Reading side-chain changes in a minibinder against an Imm33-like domain

The starting design is a helical minibinder of 78 residues that sits against its target, an Imm33-like domain-containing protein from Pseudomonadota, mainly through its third and fourth helices. Every structure and binding outcome here is computed, and none has been measured.

Target sequence: MNISSIETGAGLTLKTEGLAERFDYEISIVVDDPGLKEGAIDFIDLVVRYVEAGYRVAPDETLGYGCWVTKMHLNDKRELLFFEQSPVTGVYVPGISTTLRLWAEQHAVCERAGADYAAPTFDQMIVISDGILEGDPADGVRYPSPEHMSGWWLTTDRFDGDVKNLKTVHTQHVSVSRPDLVRFLALPFGYRFHGPTNDVWLDEKINN

Starting design: MRERIDEIVRVYREFRRTRDKKVFERFNELVGELRREYPDSELLNIAFSYAYIVLFTILNDEEAVEFLDKLVEEVEKM

Predicted starting complex, target first:
Amino acid sequence: MNISSIETGAGLTLKTEGLAERFDYEISIVVDDPGLKEGAIDFIDLVVRYVEAGYRVAPDETLGYGCWVTKMHLNDKRELLFFEQSPVTGVYVPGISTTLRLWAEQHAVCERAGADYAAPTFDQMIVISDGILEGDPADGVRYPSPEHMSGWWLTTDRFDGDVKNLKTVHTQHVSVSRPDLVRFLALPFGYRFHGPTNDVWLDEKINN
Amino acid sequence: MRERIDEIVRVYREFRRTRDKKVFERFNELVGELRREYPDSELLNIAFSYAYIVLFTILNDEEAVEFLDKLVEEVEKM
Repeated sequence: MNISSIETGAGLTLKTEGLAERFDYEISIVVDDPGLKEGAIDFIDLVVRYVEAGYRVAPDETLGYGCWVTKMHLNDKRELLFFEQSPVTGVYVPGISTTLRLWAEQHAVCERAGADYAAPTFDQMIVISDGILEGDPADGVRYPSPEHMSGWWLTTDRFDGDVKNLKTVHTQHVSVSRPDLVRFLALPFGYRFHGPTNDVWLDEKINN
Repeated sequence: MRERIDEIVRVYREFRRTRDKKVFERFNELVGELRREYPDSELLNIAFSYAYIVLFTILNDEEAVEFLDKLVEEVEKM
């Protein structure tokens, strides 16, 4: 399998060659900046592993990548296209540039903290307090957790200790509602962050 | 459902009286079982998640156990 790229306006379109012999389609990826080329190649490699594992390729199927939401679309030319949610409008738009930028931000945070990359899965849930979905400044802590939970507890100054002000939401919902927090979500168990200052640290009490 | 919740609360109260880890492990198991039957219950998801935290990270932290008391009170009201 080869990957070719063609400049399209200010960005790139990357296409696979030879994938169709196995899956009857080629992957086609749009990014708005040539600097995203290496990340787009990595994304293609992940999609190939996804389809090799037998996961469905359908217009309504989503693919999480670094806690961001993409959707697949197979067009009449047998090209598998990708759309992502806009962090401004919430509408799916062609390409994966936002997805790749958020993924890079996650890696930068993990690298700065000296931590392994440990993004939660798309379906894992996050505990949130009042204020999180409203956009308030956030604090986070990631605990060891059951399989259905990411381990993340996100709070704001609105949290007064009343458990009735907590709820669970899927990781994808937090990501879309709070794209400013996505960079922290790949920190492993035991890490804390303070959103306003971009501070991250390991809380050694959590693993004792 | 009511019988399951009553058992959960009884086991939790025994834990609070004894602080026995085996009793807490039983509590955690019961909450997890009920959560799996009602996976859309926000309260059960939060309660199981926090019980898990207490069991594996902070069992002796009195503030954490006091917070869990509040969660169990809400579960009792279900």

On the binder's helix 3, Glu42 and Ile46 meet the target strand around Lys167, while Ile46, Tyr50 and Ile53 gather on target Trp153. Binder Phe48, Ser49, Tyr52 and Thr57 follow the target loop from Pro144 to Met149. Helix 4 brings Phe67, Leu71 and Glu74 to a second target loop, around Val163. Throughout, residues numbered above 78 are the target's, and the others are the binder's.

Step 1. Is the E74D variant likely to gain or lose affinity relative to the start?

Prediction: likely to lose affinity. Glu74 rests against target Val163 and Lys164 and forms a salt bridge with the lysine. Aspartate, one carbon shorter, only grazes Val163, and binder Phe67 loses touch with target Phe159. Reach seems to matter, and the start remains the current lead.

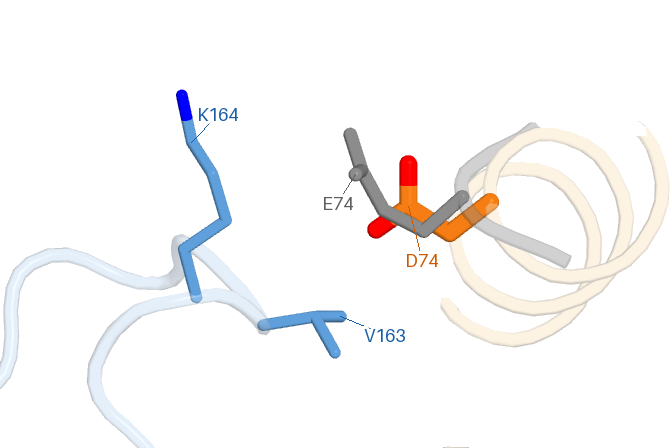
E74D beside target Val163 and Lys164, with the old side chain gray, the new one orange and target residues blue. Only one of the repeated predictions is pictured each time, with dashes for its possible hydrogen bonds; only those that persist from model to model count as bonds in the text.

Step 2. Is the F48Y variant a weaker or stronger partner for the target?

Prediction: stronger, it appears. Both rings lie against target Pro146 and His148. The added hydroxyl may suit a partly exposed site, but the contacts do not explain the gain. F48Y is carried forward.

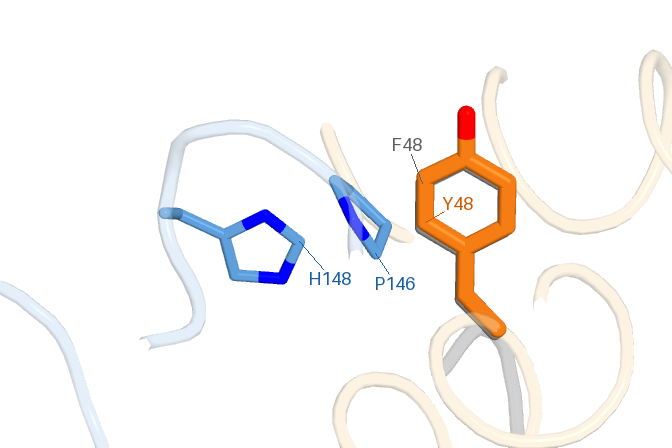
F48Y with target Pro146 and His148.

Step 3. If E74D were the only difference from this new lead, would binding remain the same?

Prediction: no, it would decrease sharply. This time aspartate keeps the salt bridge to target Lys164, but no longer packs against that residue, and Phe67 again parts from Phe159. Charge pairing alone appears insufficient, and Glu74 stays.

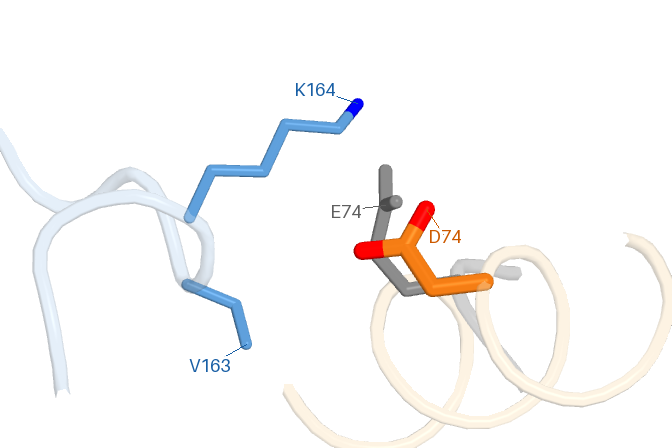
E74D with target Val163 and Lys164.

Step 4. Imagine the current lead with only E74V added. How would its affinity compare?

Prediction: much lower affinity. Short, branched and uncharged, valine gives up both the packing and the salt bridge with Lys164 and finds no lasting contact instead. The contact between Phe67 and Phe159 also disappears. The substitution is dropped.

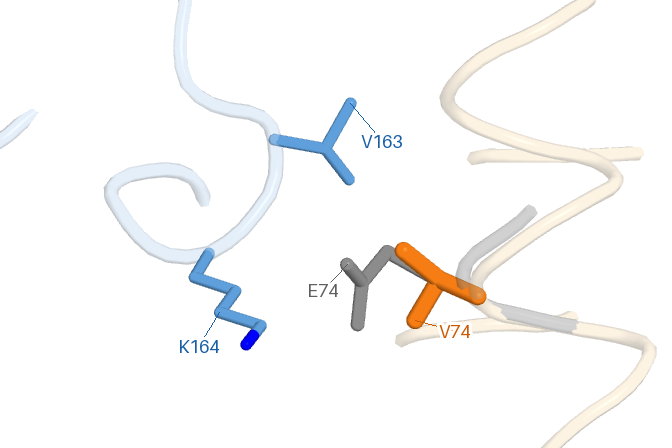
E74V near target Val163 and Lys164.

Step 5. Is K70E, on helix 4, favourable or unfavourable for binding?

Prediction: unfavourable. Lysine and glutamate both lean on target Val163, so the contacts offer no explanation. The reversed charge may sit poorly near acidic residues such as binder Glu74. Lys70 is retained.

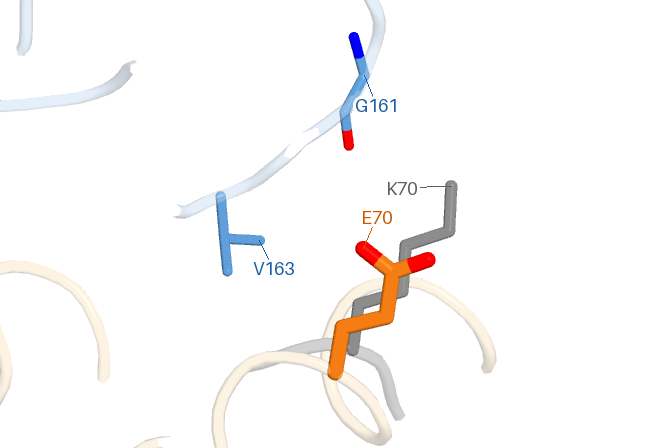
K70E with target Gly161 and Val163.

Step 6. Is the D61S variant likely to gain or lose affinity?

Prediction: likely neither; affinity probably holds. Asp61, in the loop between helices 3 and 4, only brushes target Lys205, and serine makes no persistent contact. There seems to be little to lose, and the lead keeps Asp61.

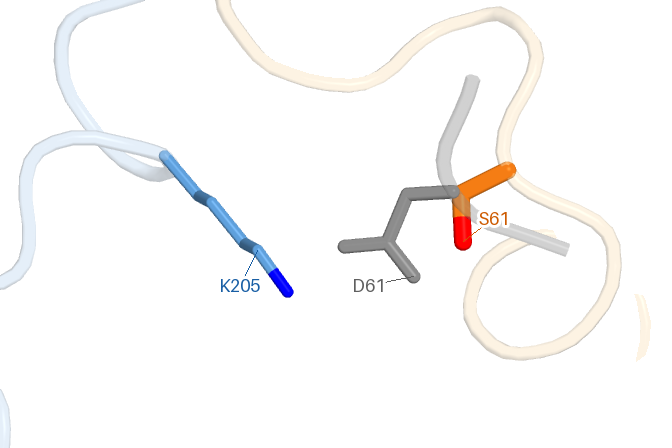
D61S near target Lys205.

Step 7. Does E42D make the binder a weaker or stronger partner?

Prediction: stronger, it appears. Glu42 simply rests on target Lys167. Aspartate keeps that contact and adds hydrogen bonds to the backbone and side chain of Thr168, probably because the shorter chain holds its carboxylate at a suitable distance from the strand. E42D joins F48Y in the lead.

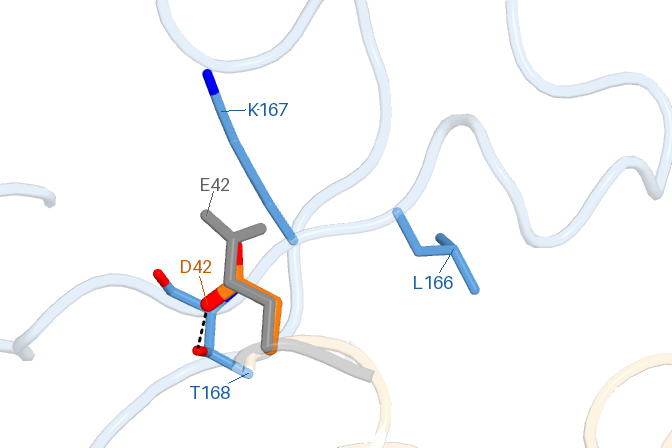
E42D with target Leu166, Lys167 and Thr168.

Step 8. If E74W were the only change to the current lead, would binding remain the same?

Prediction: no, it would fall steeply. In this lead Glu74 packs against Lys164 without a salt bridge. Tryptophan touches both Val163 and Lys164, and binder Asp61 gains a salt bridge to Lys205, but binder Lys70 comes off Val163. The bulky ring may disturb the fit of helix 4 despite the added contacts. Glu74 stays.

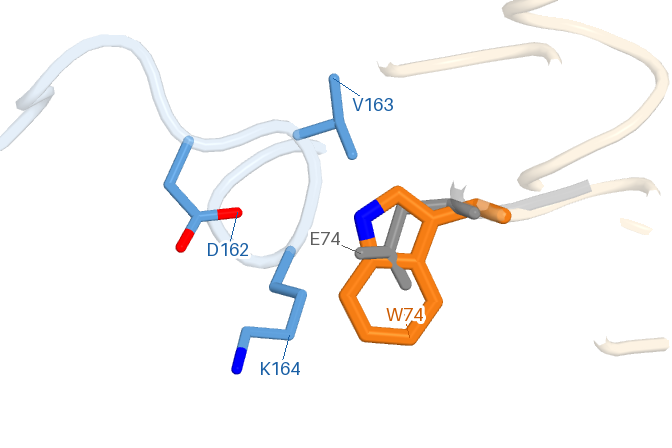
E74W with target Asp162, Val163 and Lys164.

Step 9. Picture a version differing from the lead only by N45D, on helix 3. How would its affinity compare?

Prediction: comparable, roughly unchanged. The similarly sized aspartate preserves the hydrogen bond to target His148 while trading Met125 for Met149 as a neighbour. Elsewhere, Asp61 pairs with Lys205 and Asp42 loses its bond to the Thr168 backbone. These shifts may cancel, and Asn45 is kept.

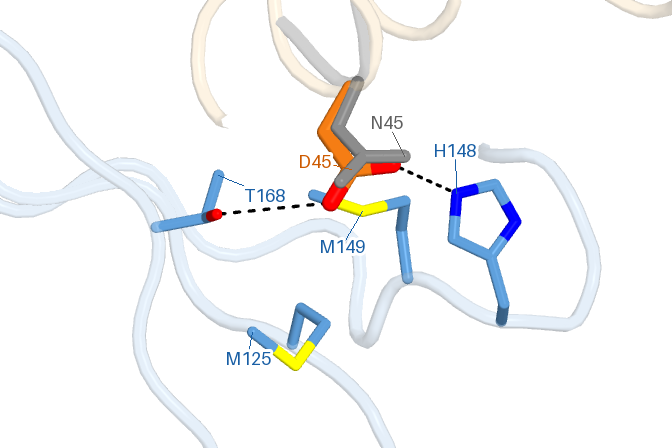
N45D among target Met125, His148, Met149 and Thr168.

Step 10. Is F67Y favourable or unfavourable for binding?

Prediction: unfavourable. Phe67 nestles among target Trp153, Phe159 and Val163. Tyrosine holds only Val163, and Lys70 loses its contact with that valine. The hydroxyl that is welcome at position 48 probably fits badly in this hydrophobic patch, and the lead is unchanged.

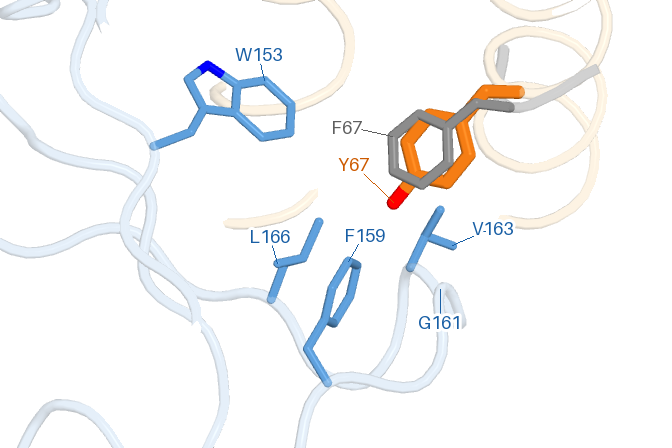
F67Y with target Trp153, Phe159, Gly161, Val163 and Leu166.

Step 11. Is the F67V variant likely to gain or lose affinity?

Prediction: likely to lose a great deal. Valine falls short of Trp153 and Phe159 and scarcely reaches Val163, which Lys70 again leaves. Being hydrophobic is apparently not enough without the size of the ring. Phe67 stays.

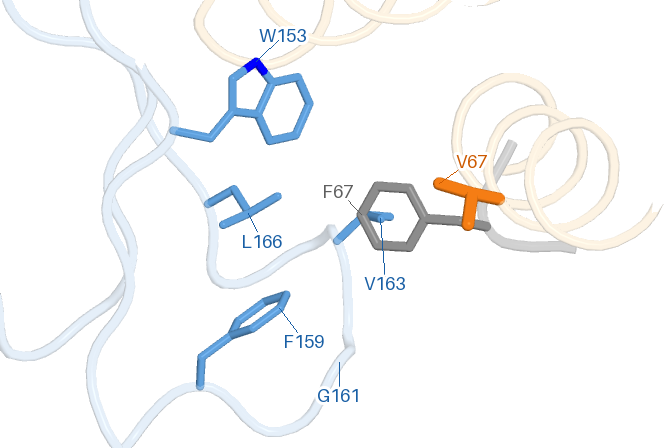
F67V with target Trp153, Phe159, Gly161, Val163 and Leu166.

Step 12. Is the D42N variant a weaker or stronger partner?

Prediction: apparently neither. Asparagine reproduces the packing on Lys167 and the hydrogen bonds to Thr168, while Asp61 gains its salt bridge to Lys205. This suggests that length and hydrogen bonding matter more than charge at position 42. The lead keeps Asp42.

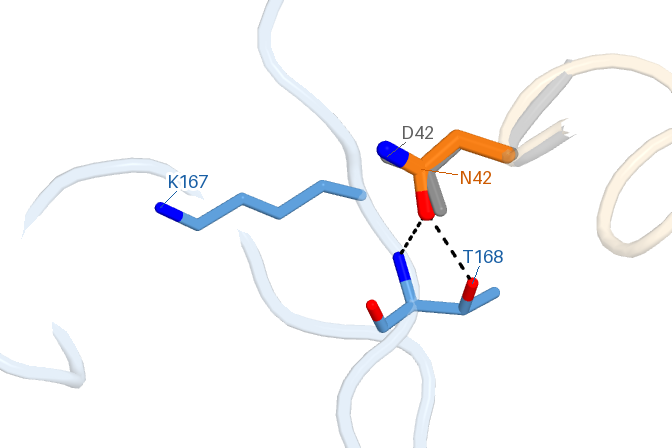
D42N with target Lys167 and Thr168.

Step 13. If I53A were the only difference from the current lead, would binding remain the same?

Prediction: no, it would increase. Ile53 touches target Tyr143 and Trp153, whereas alanine touches only Tyr143. However, binder Tyr50 now reaches Tyr143 too, and Asp61 pairs with Lys205. That pair also forms in variants that do not improve, so a likelier reason is that small, helix-favouring alanine lets helix 3 settle against the aromatic surface. I53A is carried forward.

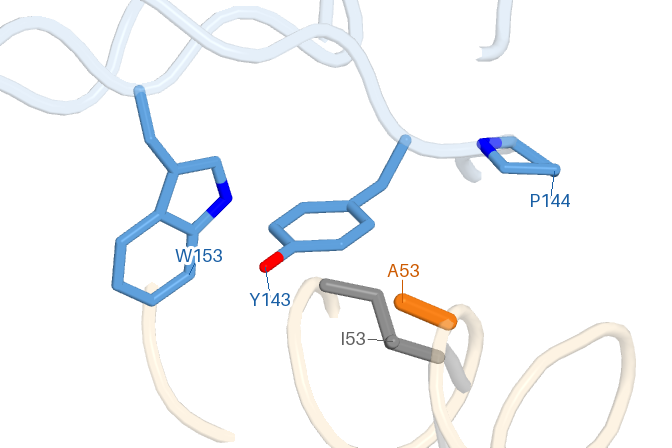
I53A with target Tyr143, Pro144 and Trp153.

Step 14. Imagine the new lead altered only by Y52N. How would its affinity compare?

Prediction: lower affinity. Tyr52 lies along target Pro144, Ser145 and Pro146, but asparagine meets only Pro146. Aromatic rings pack well against proline, and losing that broad face probably accounts for the drop. Tyr52 is retained.

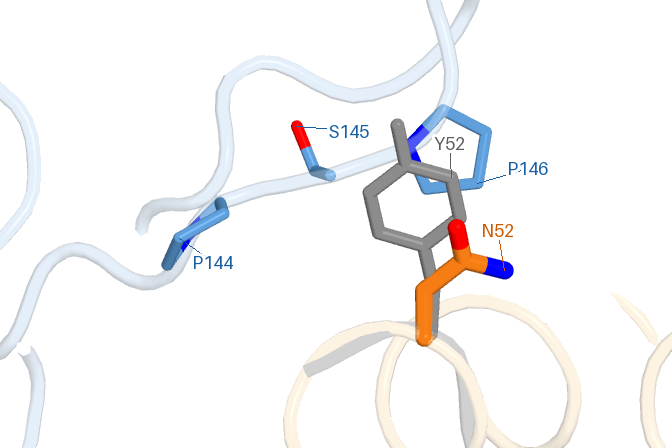
Y52N with target Pro144, Ser145 and Pro146.

Step 15. Is I46W favourable or unfavourable for binding?

Prediction: strongly unfavourable. Ile46 is surrounded by target Val127, Trp153, Leu166, Lys167 and Thr168. With tryptophan the binder cannot be placed reliably, so its new contacts are unknown. The ring is plausibly too large for the site, and Ile46 stays.

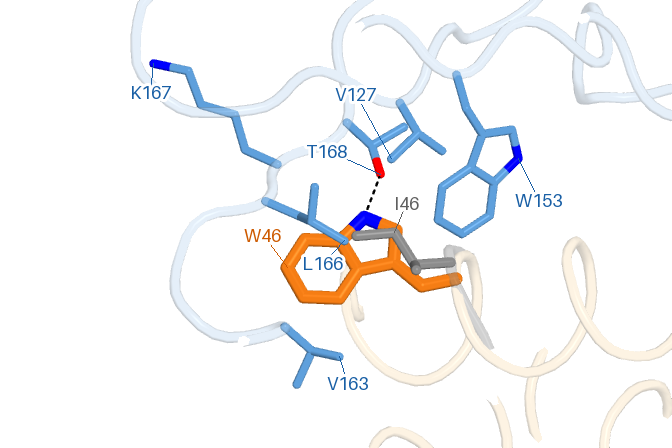
I46W with target Val127, Trp153, Val163, Leu166, Lys167 and Thr168.

Step 16. Is the S49M variant likely to gain or lose affinity?

Prediction: likely to lose heavily. Ser49 touches only target Met149, while methionine extends to Val127, Gly151, Trp152 and Trp153 as well. Glu74 regains its salt bridge to Lys164, but Asn45 loses its hydrogen bond to His148. The longer side chain may act as a wedge in an already snug interface. Ser49 is kept.

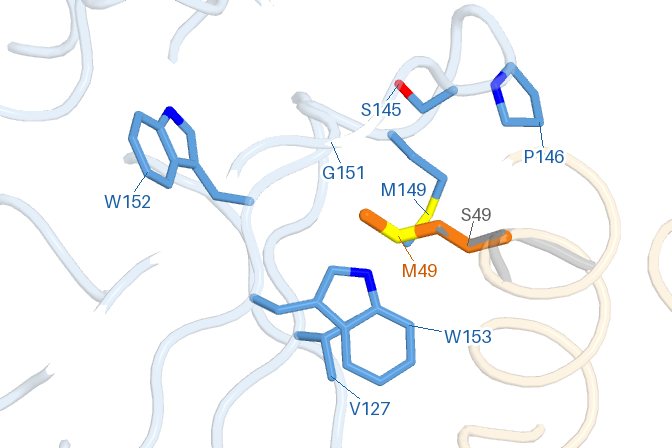
S49M among target Val127, Ser145, Pro146, Met149, Gly151, Trp152 and Trp153.

The best design overall is F48Y+E42D+I53A. It is predicted to bind far better than the start, and its interface is modelled with confidence.

Final design: MRERIDEIVRVYREFRRTRDKKVFERFNELVGELRREYPDSDLLNIAYSYAYAVLFTILNDEEAVEFLDKLVEEVEKM

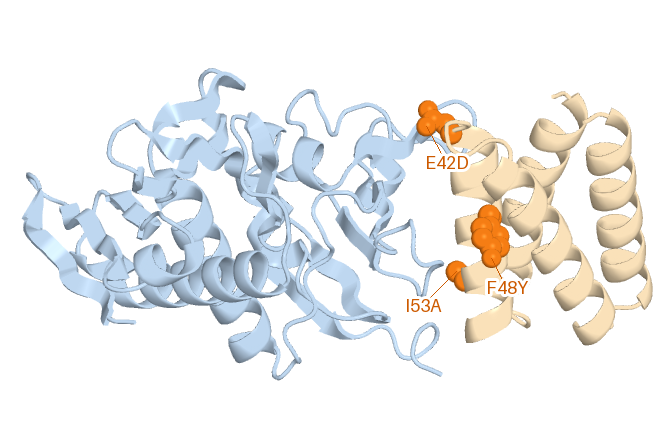
The whole final complex, with the target pale blue, the binder pale orange and the side chains that differ from the start as orange spheres.

For this target, the predictions favour a closely fitted hydrophobic centre, with binder Ile46, Tyr50 and Phe67 on target Trp153, and small side chains at positions 49 and 53. They favour tyrosines at 48 and 52 along the target loop containing Pro144 and Pro146. At the edges, they prefer aspartate or asparagine at 42 to hydrogen-bond with Thr168, accept either at 45 beside His148, and prefer glutamate at 74 to reach along Lys164. Position 61 tolerates serine where it is tried.

The changes they argue against are added bulk at 46 or 49, a hydroxyl or a small side chain at 67, loss of the ring at 52, charge reversal at 70, and shorter or much bulkier residues at 74. Across these positions, how well a side chain fits appears to matter more than how many target residues it touches.